A tyrosine projects from a helix of the transcription elongation factor GreAB from Hahellaceae, offering its broad aromatic side chain to the third helix of a 65-residue minibinder. This GreAB protein is the target. The structures and binding effects described here may be plausible, but all are computed and none is measured.

Target sequence: MSKTYLVQQIINSLEADLETVKAQARGAHEAATHEESNAENKYDTFGLESGYLASGLSRRVQEIGQSLQAYRELTLRVFSNDDEIRLTAMVTLDDDRRLKYFIGPGAAGLVVCYEDCDVRVITPQSPLGQQLLGKTVGDDIRLMQKGVYIPASITDVA

Starting binder sequence: PHLEIEFNADDVEYTREELRRALAELARHVRPEVIEQVRPFIETARNGDALLEAKRMLQAMAAAH

The tyrosine is target Y52, and binder A60 and M61 rest against it. Elsewhere, the binder's second helix meets target Q24, F46, L53 and L57, while binder A9 and G48 form backbone hydrogen bonds with target G109 and A108. Each design is made from the baseline, meaning the best binder so far, and compared with it.

## Design 1: T44S

What does T44S, in the binder's second helix, do to predicted affinity?

Result: Predicted affinity is higher, and S44 enters the baseline. Threonine and serine both only graze target T20 and Q24, and binder H65 loses its contact with target T45. The replacement keeps a hydroxyl and removes a methyl group, but the contacts do not explain the gain.

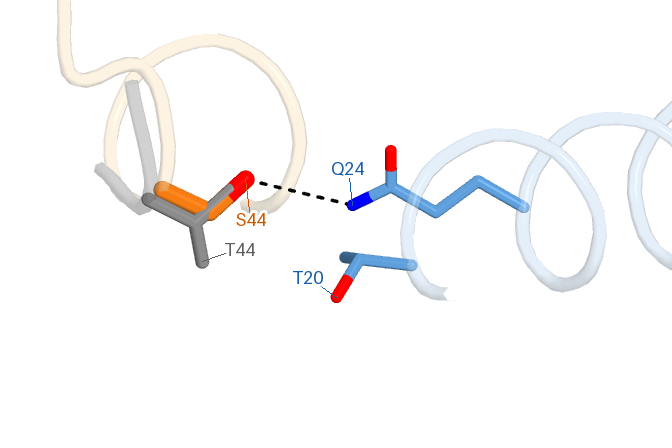
T44S is shown beside target T20 and Q24, with the old side chain gray, the new one orange and target residues blue. Dashes in these pictures mark polar contacts in a single prediction; only those that persist from model to model count as bonds in the text.

## Design 2: Y14W and D49G

How does the binder fare with Y14W in its first helix and D49G in its third?

Result: The pair lowers predicted affinity and is dropped. Binder Y14 lies against target K146 and G147, whereas tryptophan keeps only G147. Binder D49 hydrogen-bonds to the backbone of target A107; glycine loses that bond and just brushes target R60 and E63. Glycine may also loosen the helix, but either replacement could be responsible.

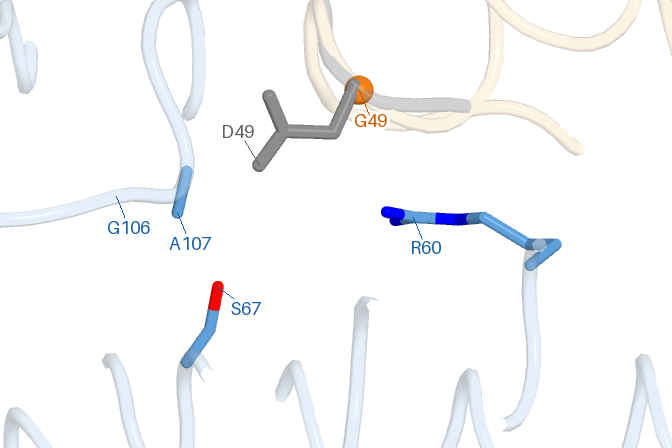
D49G is shown with target R60, S67, G106 and A107.

## Design 3: N8A and R46Q

What follows from two replacements in binder loops, N8A and R46Q?

Result: Predicted affinity is much lower, so the baseline stays. Binder A8 makes firmer contact with target M144 than asparagine does. Neutral Q46 gives up the arginine's salt bridge to target D17 and only skims target G109 and L110. Binder A9 also loses its backbone bond to target G109, and binder V30 and V38 lose packing while F41 and E53 gain some. The two broken polar links are plausible causes, though the replacements' effects cannot be separated.

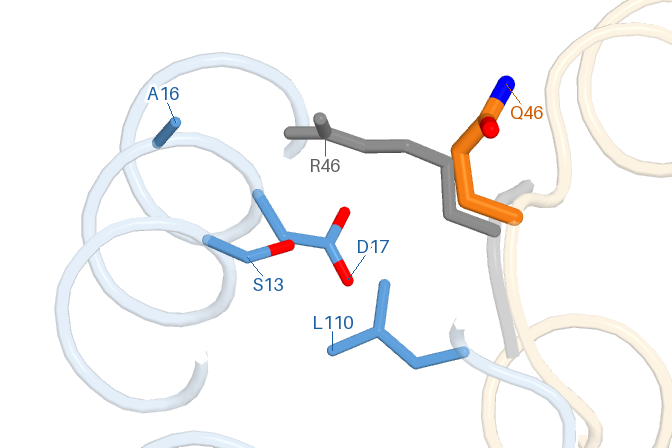
R46Q is shown with target S13, A16, D17 and L110.

## Design 4: R46V

What happens when the binder loop replacement R46V is made alone?

Result: This design has lower predicted affinity, and R46 is retained. Short, uncharged valine cannot form the salt bridge with target D17 and makes only glancing contacts nearby. Binder V30, R31 and V34 lose contacts as well. Both replacements at position 46 fit the inference that a long, positive side chain suits this acidic spot.

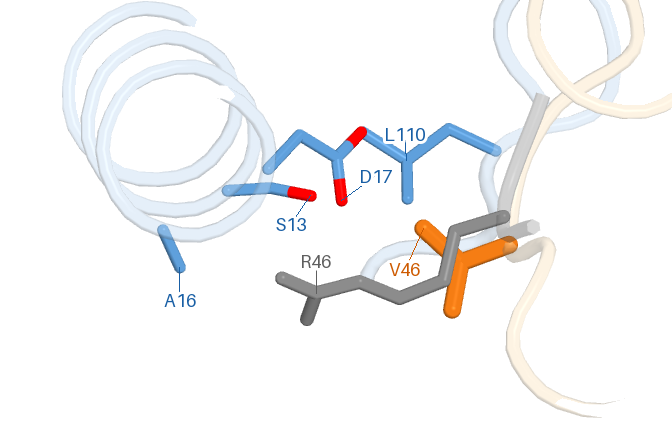
R46V is shown with target S13, A16, D17 and L110.

## Design 5: A9N

How does A9N, in the loop before the binder's first helix, compare with the baseline?

Result: Predicted affinity is lower, and alanine stays. Binder N9 rests against target A108, but the backbone hydrogen bond that A9 makes with target G109 disappears, as does the contact between binder D10 and target I122. A side chain can disturb a bond without taking part in it: the larger asparagine probably shifts the loop.

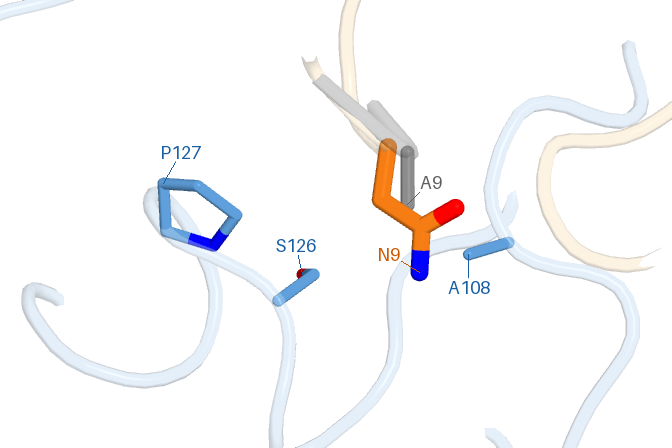
A9N is shown with target A108, S126 and P127.

## Design 6: F41L

What is the effect of F41L in the binder's second helix?

Result: Predicted affinity is about the same, so the baseline keeps F41. Phenylalanine lies against target L57 and R60, while leucine reaches only L57. Binder E53 picks up contact with target R60 and binder H65 with target T45, as binder V38 leaves target L53. A smaller hydrophobic side chain appears sufficient here.

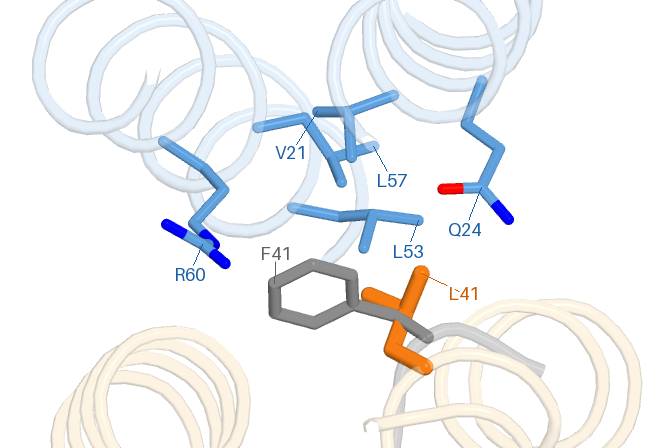
F41L is shown with target V21, Q24, L53, L57 and R60.

## Design 7: P40Q

What does P40Q, also in the binder's second helix, change?

Result: It gives higher predicted affinity, and Q40 joins S44 in the baseline. Both proline and glutamine scarcely reach target Q24. Farther away, binder R31 trades a salt bridge with target D44 for a backbone hydrogen bond to target E49, and binder E33 and V34 come off target F46. The local contacts do not explain the gain. Proline lacks the amide hydrogen used in helical bonding, so removing it may let the helix settle differently.

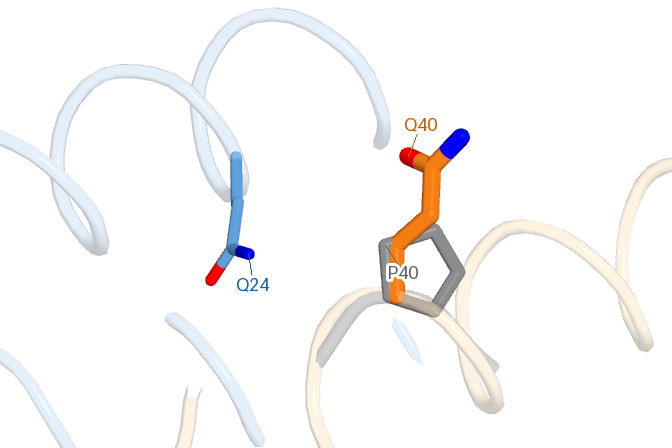
P40Q is shown with target Q24.

## Design 8: N8D

Does placing a negative charge in a binder loop with N8D matter?

Result: Predicted affinity hardly moves, and N8 remains. Asparagine and aspartate are similar in shape, and each sits at the fringe of target P127 and M144, which offer no charged partner. Binder R46 loses a hydrogen bond to target S13 without evident cost.

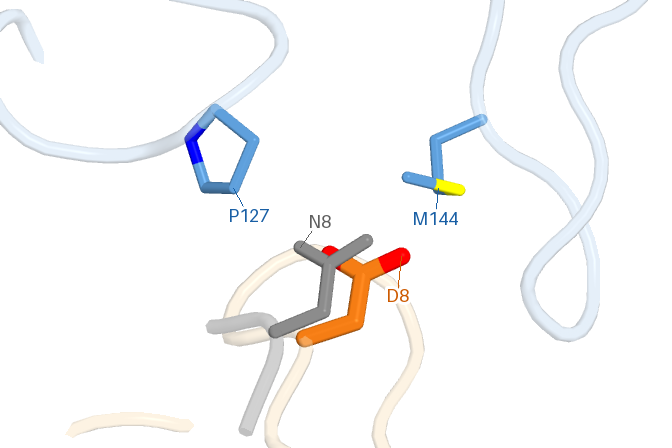
N8D is shown with target P127 and M144.

## Design 9: V12S and N47S

What comes of combining V12S in the binder's first helix with N47S in the loop before its third?

Result: Predicted affinity is lower, and neither is carried forward. Binder S12 exchanges valine's packing against target G109 for a hydrogen bond to that residue's backbone. Binder S47 keeps the bond to target R60 and the contact with A107, but no longer reaches target L110. Binder R46 shifts its packing from target S13 to D17. Lost nonpolar contact at either replaced position may outweigh the new hydrogen bond.

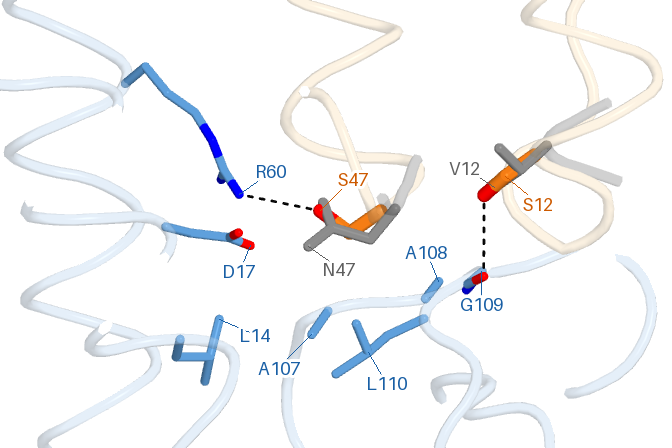
N47S and V12S are shown with target L14, D17, R60, A107, A108, G109 and L110.

## Design 10: N47M and M57V

How does the binder respond to N47M in that loop together with M57V in its third helix?

Result: Predicted affinity is essentially unchanged, and the baseline stands. Binder M47 loses the hydrogen bond to target R60 but adds target S13 and L14 to its packing. Binder V57 keeps target L53, gains Y52 and loses G56 and L57. Hydrogen bonds from binder R31, R46 and D49 also disappear. Added packing may offset these losses, so neither replacement is shown to be neutral by itself.

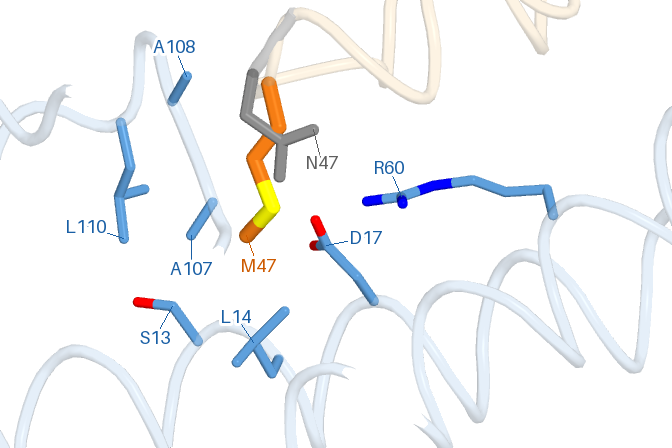
N47M is shown with target S13, L14, D17, R60, A107, A108 and L110.

## Design 11: R31P

What does R31P do in the loop before the binder's second helix?

Result: The design is level with the baseline in predicted affinity and is not adopted. In the baseline, binder R31 has a salt bridge with target E35, hydrogen bonds to target E49 and S50, and contact with target F46. Proline simply sits against target Y43 and F46, while binder D10 and Q37 gain contacts. The arginine's polar links may be worth little because water competes for them.

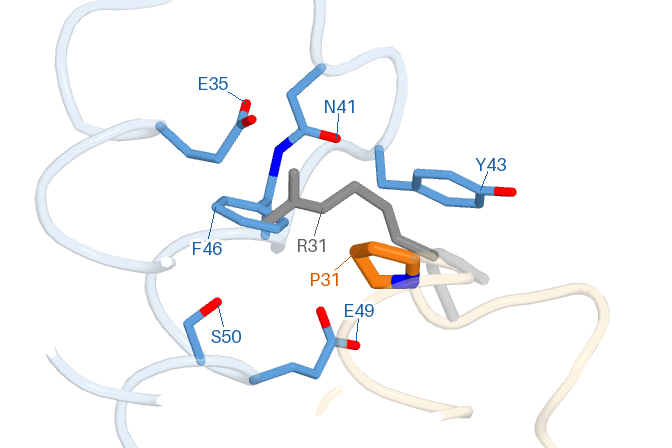
R31P is shown with target E35, N41, Y43, F46, E49 and S50.

## Design 12: R31S

What if the same binder position takes a small polar residue, as in R31S?

Result: There is no appreciable change in predicted affinity, and R31 stays. Serine keeps the contact with target F46 and the backbone bond to target E49, but loses target E35 and S50. Binder V34 returns to target F46. Three very different residues perform alike at position 31, suggesting that its salt bridge is dispensable.

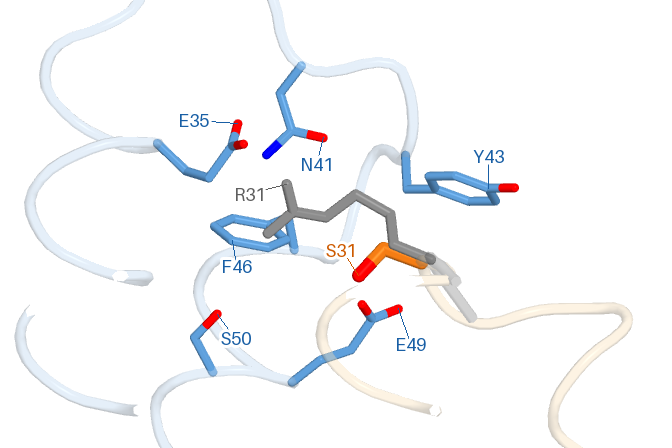
R31S is shown with target E35, N41, Y43, F46, E49 and S50.

## Design 13: S44G

What happens when S44G removes a side chain from the binder's second helix?

Result: Predicted affinity stays about the same, and serine is kept. In the current baseline, binder S44 hydrogen-bonds to target Q24, whereas glycine has no lasting contact with the target. That bond therefore seems to contribute little.

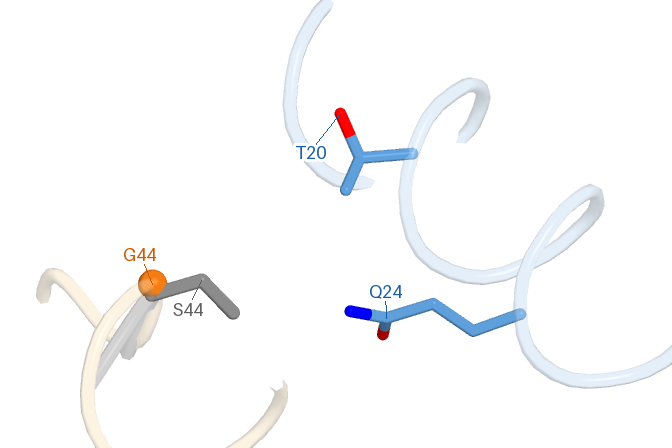
S44G is shown with target T20 and Q24.

## Design 14: H65F

How does H65F, at the binder's C-terminus, affect the prediction?

Result: Predicted affinity is similar, so H65 remains. Histidine hydrogen-bonds to target E49, which the nonpolar phenylalanine ring only grazes. Binder R31 also loses its salt bridge to target E35, and binder R46 its packing against target S13. Chain ends are often mobile, which may limit the value of a bond here.

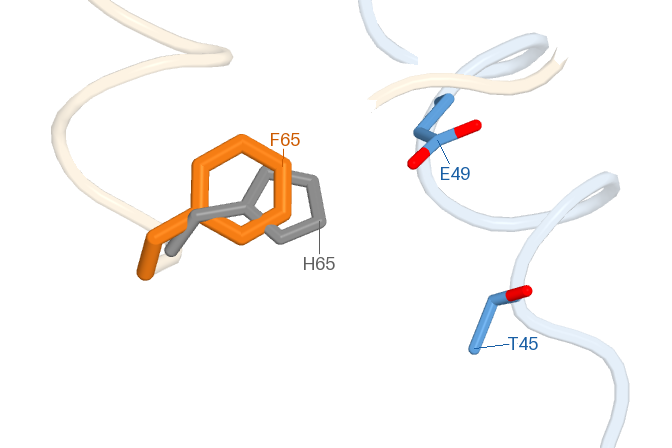
H65F is shown with target T45 and E49.

## Design 15: Q40T

What is the outcome of Q40T in the binder's second helix?

Result: Predicted affinity holds roughly steady, and the baseline keeps Q40. Threonine, like glutamine, makes only faint contact with target Q24. This fits the idea that the earlier gain at position 40 comes from removing proline more than from adding glutamine.

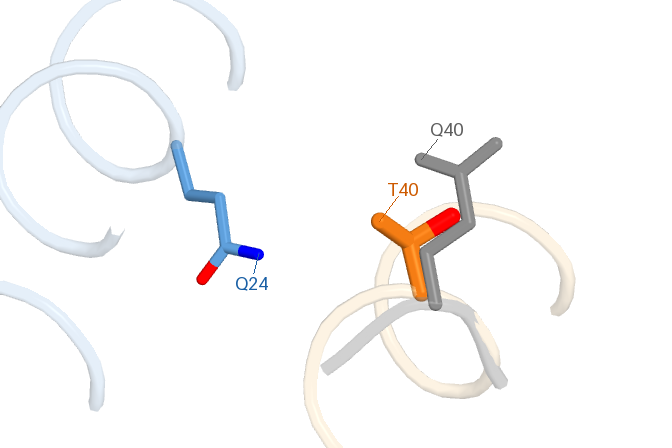
Q40T is shown with target Q24.

## Design 16: N47D and A64L

What do N47D, in the loop before the binder's third helix, and A64L, at that helix's end, do together?

Result: Predicted affinity is higher, and both enter the baseline. Binder D47 turns the hydrogen bond with target R60 into a salt bridge and still contacts target A107 and L110, although it brings a negative charge near target D17. Where binder A64 hardly reaches target Y52, leucine nestles against target L48, E49 and Y52. Around target E63, binder R56 loses its salt bridge and binder D49 replaces E53 as the nearby like charge. Charge pairing and fuller packing are both plausible contributors, but neither replacement is tested alone.

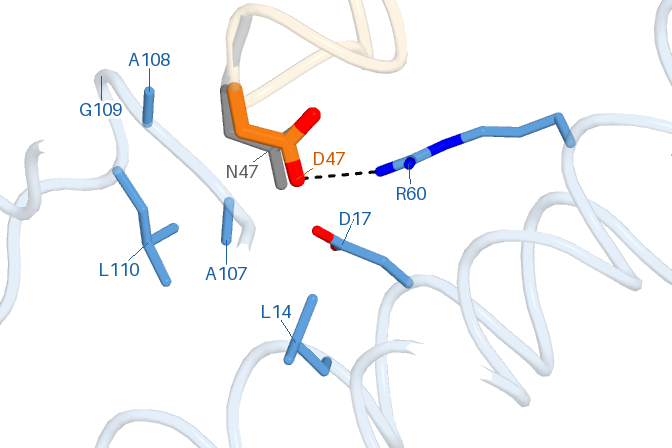
N47D is shown with target L14, D17, R60, A107, A108, G109 and L110.

## What the predictions favor

Design 16 is the best overall, carrying P40Q, T44S, N47D and A64L. Its predicted affinity is much higher than that of the starting binder, and its interface is modelled with confidence.

Final binder sequence: PHLEIEFNADDVEYTREELRRALAELARHVRPEVIEQVRQFIESARDGDALLEAKRMLQAMAALH

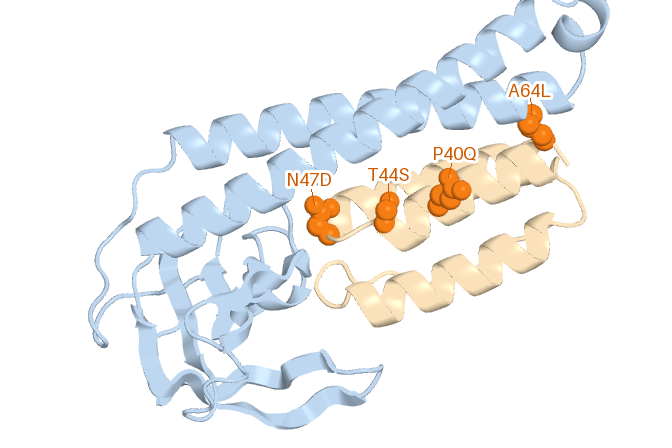
The whole final complex is shown with the target pale blue, the binder pale orange and the side chains that differ from the start as orange spheres.

The predictions favor a long, positive side chain at binder position 46 to pair with target D17, and a small residue at position 9, beside the target's A108 and G109. They also favor aspartate at binder position 47, facing target R60, in combination with leucine at 64. That leucine extends the hydrophobic face formed by binder F41, M57, A60 and M61 along target Y52, L53 and L57. In the binder's second helix, glutamine or threonine suits position 40, phenylalanine or leucine suits 41, and serine or glycine suits 44. Binder positions 31 and 65 tolerate the replacements tried, despite losing polar contacts.

The predictions disfavor proline at binder position 40, threonine at 44, asparagine at 9 and loss of the arginine at 46. They also disfavor Y14W with D49G and V12S with N47S, judged only as pairs, each of which gives up contacts with the target segment from A107 to L110.